# Minibinder design against a Bacteroides TonB C-terminal domain-containing protein

The binder covers a surface made of several strands, one side of a helix and an adjoining loop on a TonB C-terminal domain-containing protein from Bacteroides. The middle of this patch is largely hydrophobic, with glutamates on one flank and arginines on the other.

Target sequence: MDDNANVAETTLASSEDTGGKVEVKYIASTVEEEPEEQVIFEVVENMPEFPGGMSELMQYFSKNIKYPTIAQENGTQGRVIVQFVVNRDGSIVDPVVVRSIDPYLDREALRVIMAMPKWKPGMQRGKSVRVKFTVPVQFRLQ

Starting binder, 73 residues: MSLMEKILERQKEMFEYYEEYKKEEEENGKEPISYAEFFDLIMDIGEEFQELGMEFDDKVLEKAVKIVKKLLQ

Folding the sequences together gives this model.
Amino acid sequence: MDDNANVAETTLASSEDTGGKVEVKYIASTVEEEPEEQVIFEVVENMPEFPGGMSELMQYFSKNIKYPTIAQENGTQGRVIVQFVVNRDGSIVDPVVVRSIDPYLDREALRVIMAMPKWKPGMQRGKSVRVKFTVPVQFRLQ
Amino acid sequence: MSLMEKILERQKEMFEYYEEYKKEEEENGKEPISYAEFFDLIMDIGEEFQELGMEFDDKVLEKAVKIVKKLLQ
Repeated sequence: MDDNANVAETTLASSEDTGGKVEVKYIASTVEEEPEEQVIFEVVENMPEFPGGMSELMQYFSKNIKYPTIAQENGTQGRVIVQFVVNRDGSIVDPVVVRSIDPYLDREALRVIMAMPKWKPGMQRGKSVRVKFTVPVQFRLQ
Repeated sequence: MSLMEKILERQKEMFEYYEEYKKEEEENGKEPISYAEFFDLIMDIGEEFQELGMEFDDKVLEKAVKIVKKLLQ
């Protein structure tokens, strides 16, 4: 799994085995210097973690979610599921809604995810790595 | 500790269970649901167990995965 990050870059460099085109080999060579920074893991020895632990993530959501008025008035609730990448330095990038509820809840979920502080990065073989992480953002009406 | 917190702490196990389920489905010529849908189902079942007074732990997760697999048969 951890070596799959080169699939997209391999597509760019897909002719490595063909032995035909010098230009394609050039492209593959150019991509080599980025593999570790571009590699995104899904499972690692030490998964990334919100600063202070996942209990602090729950408190962060409790304090920072602002229930959109339109969604509240319509009685819309549920879990918006967001995937994002925790970079090697802990920064949060590339958030994507992978389970949508409605545009208002989705937008608020993305906002709170993007506003998070840096996380503790994932670790693999003693090195910090980029890890894709999945988080549900819960919207409940009382 | 909230249900979501307990599940997020087990995201490695969650993904491993999902990959096993996905492989089984593909071997049987079926199209697996997405990880997001799988995750959401586990959350739903976890909430039901919590209503019954059961704390979400490794054993409850294993049970929840079995229930999801049965629902998807």

The binder's first helix runs from target Met54 and Met58, along the strand spanning Phe133 to Pro136, to the loop around Val43. Its second helix covers target Ile81 and Val98 and presents acidic side chains to target Arg79, Arg99 and Arg140. All structures and outcomes here are predictions from a model, and none has been checked by experiment.

Each variant is made from and compared with the reference, the best design so far, which is initially the starting binder. Mutations always refer to the binder.

1. E5N/D40L lowers predicted affinity. In the first helix, Glu5 lies against target Met54, Ser55 and Met58 and hydrogen-bonds to the Ser55 backbone, whereas the shorter Asn only grazes them. In the second, Leu40 keeps the neighbours of Asp40 but gives up its salt bridges to target Arg79 and Arg99. Either loss could be responsible.

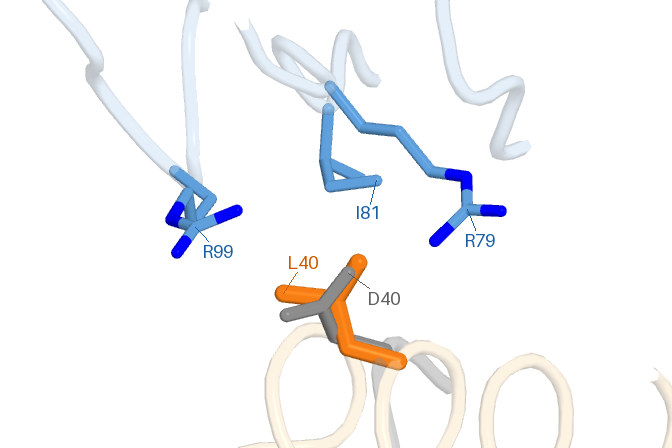
D40L beside target Arg79, Ile81 and Arg99, with the old side chain in gray, the new one in orange and target residues in blue. The close-ups each come from a single predicted structure, whose polar contacts are dashed; the text follows the consensus of the predictions, so the two can differ.

2. With A36W, predicted affinity is lower. Ala36 in the second helix touches target Val98, and Trp also reaches Arg99, but binder Gln11 and Tyr35 both lose their packing against target Thr134. The large ring may disturb the fit nearby.

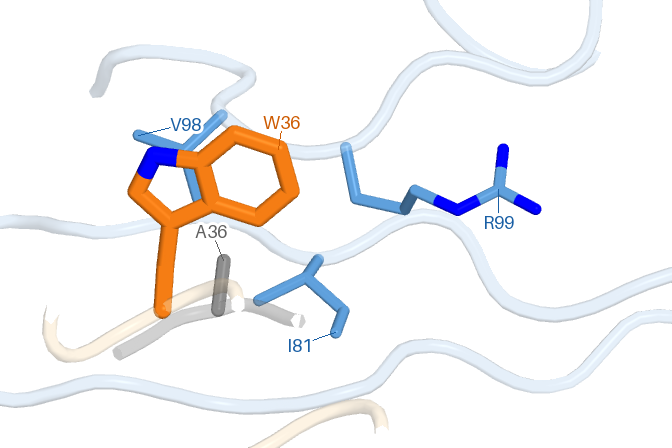
A36W with target Ile81, Val98 and Arg99.

3. K12F gives lower predicted affinity. Lys12 in the first helix rests on target Val43 and hydrogen-bonds to the backbone of Val44. Phe keeps the Val43 contact but has no side-chain donor, so the missing hydrogen bond is a likely cause.

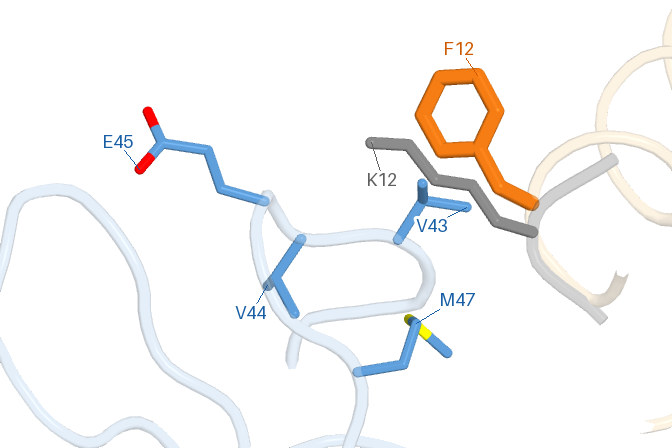
K12F next to target Val43, Val44, Glu45 and Met47.

4. Predicted affinity is much lower with L8Q. Leu8 in the first helix sits between target Met54 and Val135. Gln keeps Met54 and hydrogen-bonds to the target Thr134 backbone, but loses Val135. The new bond apparently cannot repay the cost of placing an amide among hydrophobic side chains.

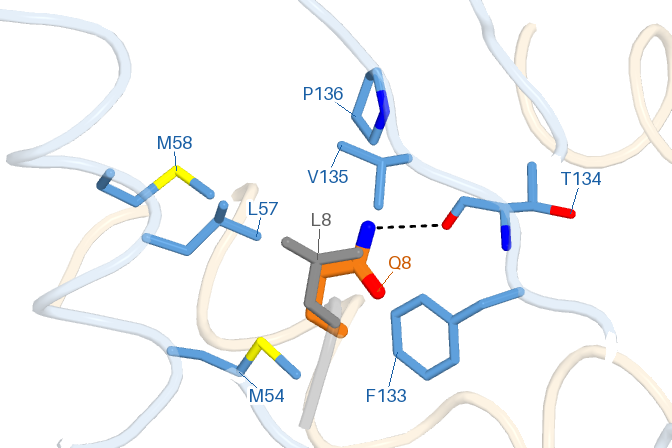
L8Q among target Met54, Thr134, Val135 and their neighbours.

5. Q11L leaves predicted affinity far below that of the reference. Gln11 in the first helix lies along target Phe133 and Thr134 and hydrogen-bonds to the Thr134 backbone. Leu retains only Phe133, and binder Leu8 loses target Val135, suggesting that the hydrogen bond helps hold the helix against the strand.

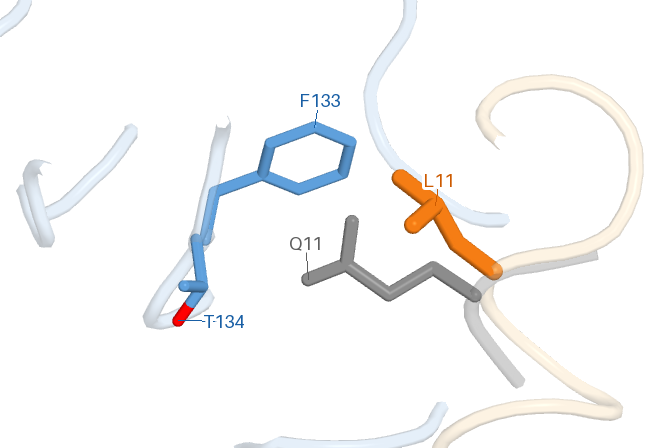
Q11L with target Phe133 and Thr134.

6. For L8D, predicted affinity is much lower. Where Leu8 contacts target Met54 and Val135, there is now a charged group, and the binder can no longer be placed reliably. Burying a carboxylate on this nonpolar surface is probably too costly, in keeping with the Gln result.

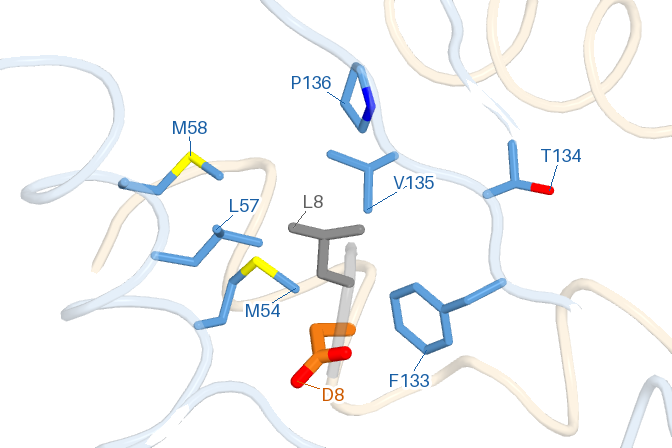
L8D near target Met54, Phe133, Val135 and Pro136.

7. L8V raises predicted affinity and becomes the reference. Val keeps target Met54 and Val135 and adds Phe133 and Pro136. Binder Gln11 and Lys12 also gain target Met47, while binder Glu16 reaches target Val43. A smaller side chain that is still hydrophobic seems to let the first helix settle more closely.

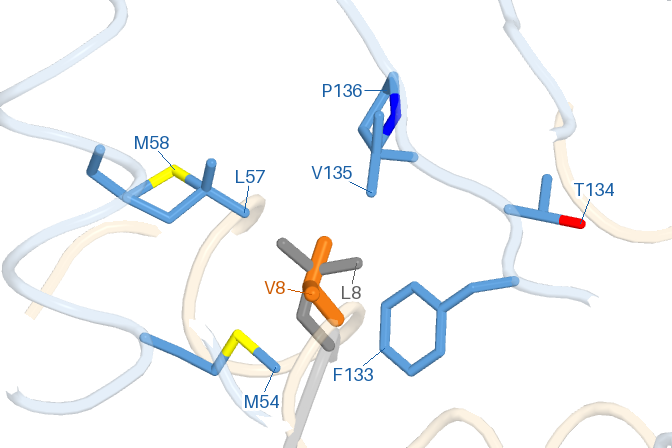
L8V surrounded by target Met54, Phe133, Val135 and Pro136.

8. Y35R, in the second helix, lowers predicted affinity. The contact of Tyr35 with target Thr134 is exchanged for a salt bridge to target Glu42. Meanwhile binder Val8 loses target Pro136, and binder Lys12 loses both target Met47 and its hydrogen bond to Val44. The charge pair appears to be worth less than the contacts it displaces.

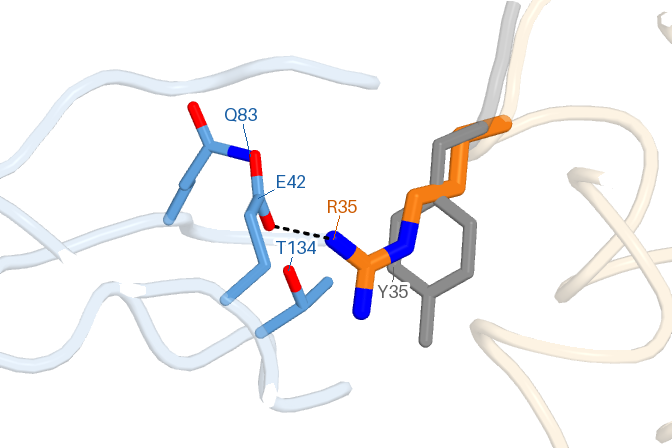
Y35R with target Glu42, Gln83 and Thr134.

9. Predicted affinity falls sharply with F39K. Phe39 in the second helix covers target Thr134 and Pro136, whereas the Lys variant has no dependable bound arrangement. A charge is probably poorly tolerated in this central, mostly nonpolar spot.

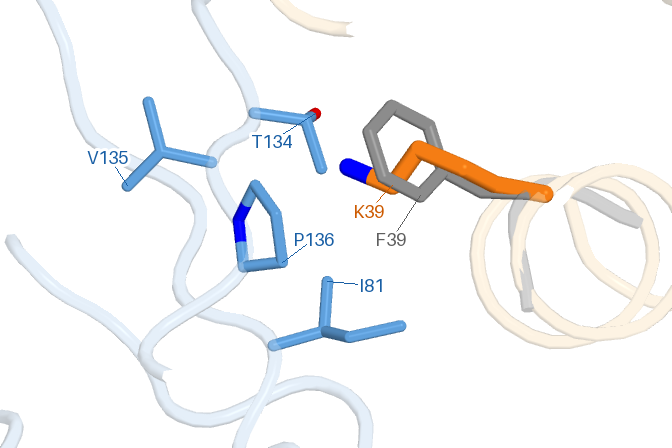
F39K, laid onto the earlier design's pose, with target Ile81, Thr134, Val135 and Pro136.

10. E16F/A36F has much lower predicted affinity. In the reference, Glu16 in the first helix touches target Val43, and binder Ala36 touches target Val98. The variant's placement is too uncertain to assign new contacts. Crowding at position 36 would agree with variant 2, but the two mutations cannot be separated.

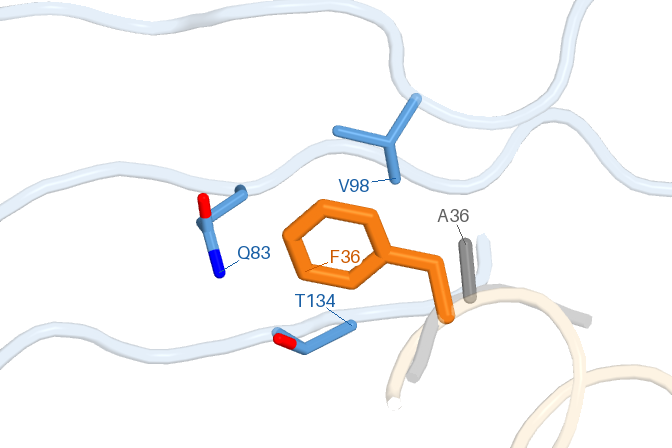
A36F beside target Gln83, Val98 and Thr134.

11. With Y35W/F39M, predicted affinity is higher, and both mutations join L8V in the reference. Trp35 keeps the contact with target Thr134 and adds a hydrogen bond to it. Met39 also stays on Thr134, but reaches target Ile81 in place of Pro136. The flexible Met may fit the strands better, although this variant alone cannot divide the credit.

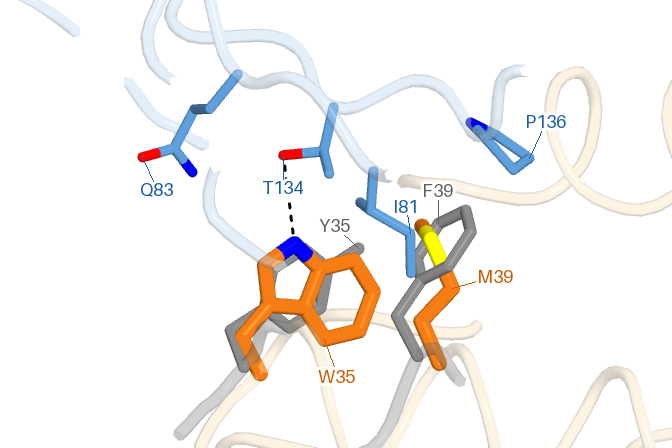
Y35W/F39M with target Ile81, Gln83, Thr134 and Pro136.

12. A36M brings a large drop in predicted affinity. Ala36 sits against target Val98, and with Met there the complex cannot be modelled with confidence. Every variant with a larger residue here has fared worse, which suggests that there is little spare room.

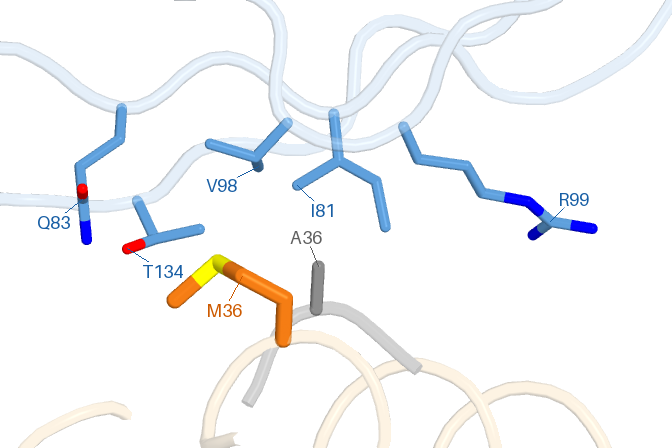
A36M among target Ile81, Gln83, Val98, Arg99 and Thr134.

13. K12F, now made on the reference carrying L8V/Y35W/F39M, gives much lower predicted affinity. Lys12 here touches target Val43 and Met47 and bonds to the Val44 backbone, while the Phe variant yields no trustworthy placement. Losing that bond may again matter, but the contacts do not establish why the penalty exceeds that in variant 3.

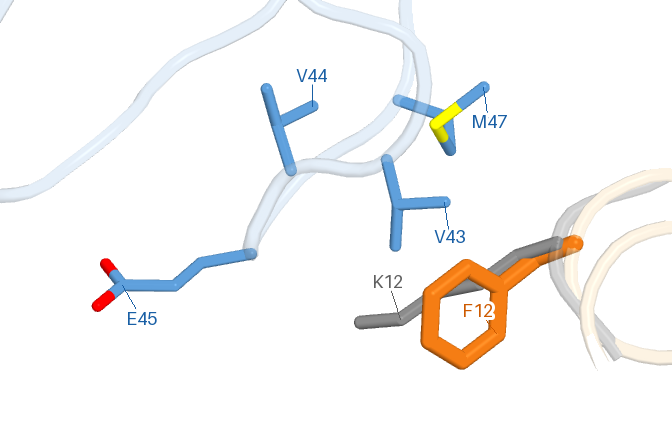
K12F against the target loop residues Val43, Val44, Glu45 and Met47.

14. Predicted affinity is far lower for M39R/E47D. In the reference's second helix, Met39 contacts target Ile81 and Thr134, and Glu47 forms salt bridges with target Arg79 and Arg140. How the variant would sit is unresolved. A charge at position 39 is suspect, as with F39K, but the shorter reach of Asp47 could also contribute.

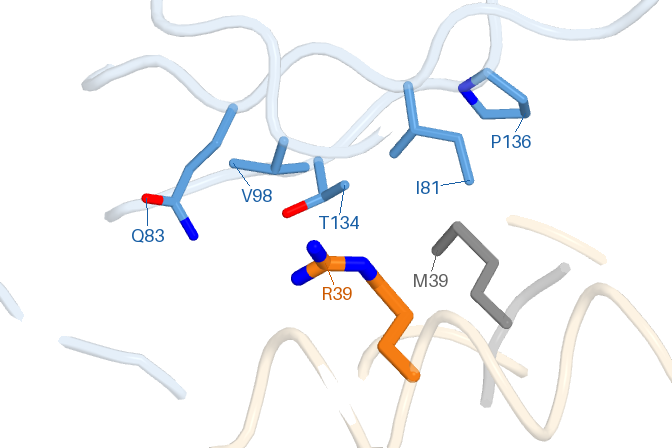
M39R near target Ile81, Gln83, Val98, Thr134 and Pro136.

15. M4E yields higher predicted affinity and is carried into the reference. Met4, near the start of the first helix, touches target Met58, Arg79 and Pro136. Glu keeps Met58 and Pro136, adds target Gln138 and forms a salt bridge with target Arg140, which no longer pairs with binder Glu47. An acid probably suits this basic rim, with its methylene groups preserving some of the packing.

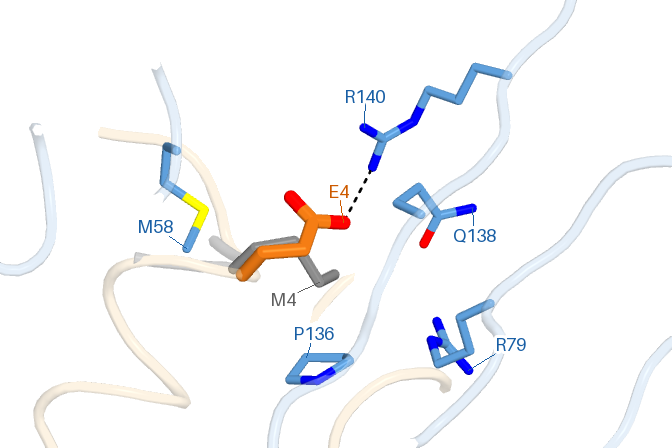
M4E with target Met58, Arg79, Pro136, Gln138 and Arg140.

16. W35Y leaves predicted affinity essentially unchanged, so the reference keeps Trp. Tyr still rests on target Thr134 without the hydrogen bond, while binder Val8 picks up target Val135 and binder Gln11 picks up target Met47. Either ring seems to serve, which points to F39M as the likelier source of the gain in variant 11.

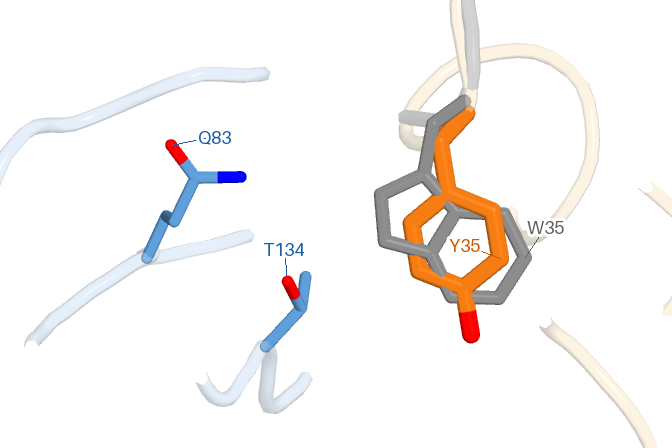
W35Y beside target Gln83 and Thr134.

The best design overall carries M4E/L8V/Y35W/F39M. Its predicted affinity is much higher than that of the starting binder, and its interface is modelled with confidence.

Final binder: MSLEEKIVERQKEMFEYYEEYKKEEEENGKEPISWAEFMDLIMDIGEEFQELGMEFDDKVLEKAVKIVKKLLQ

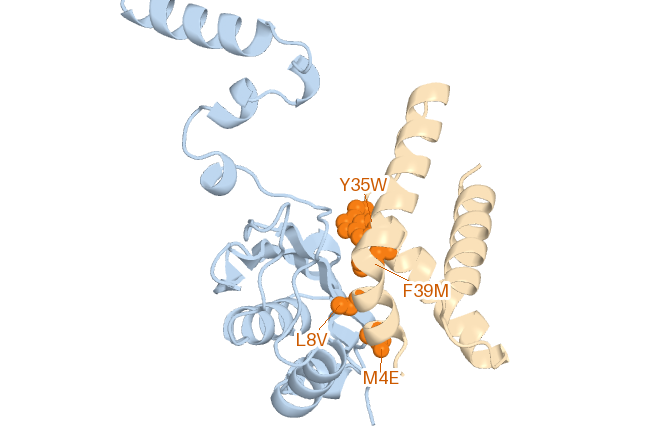
The whole final complex, with the target in pale blue, the binder in pale orange and the side chains changed by M4E/L8V/Y35W/F39M as orange spheres.

At the centre of the interface, the predictions favor hydrophobic side chains of the right size. On the binder, that means a compact Val at position 8 against target Met54, Phe133 and Pro136, Met at 39 over target Ile81 and Thr134, Trp or Tyr at 35 on Thr134, and a small Ala at 36 facing target Val98. They also favor keeping binder Gln11 and Lys12, which hydrogen-bond to the target backbone at Thr134 and Val44.

Along the basic rim, the favored design is acidic. Binder Glu4 pairs with target Arg140, binder Asp40 with target Arg79 and Arg99, and binder Asp44 and Glu47 with target Arg79, although only Glu4 is supported by a single mutation. The changes to avoid are polar or charged residues at binder position 8, positive charges at 35 or 39, added bulk at 36, and hydrophobic replacements that remove the hydrogen bonds made by positions 11 and 12.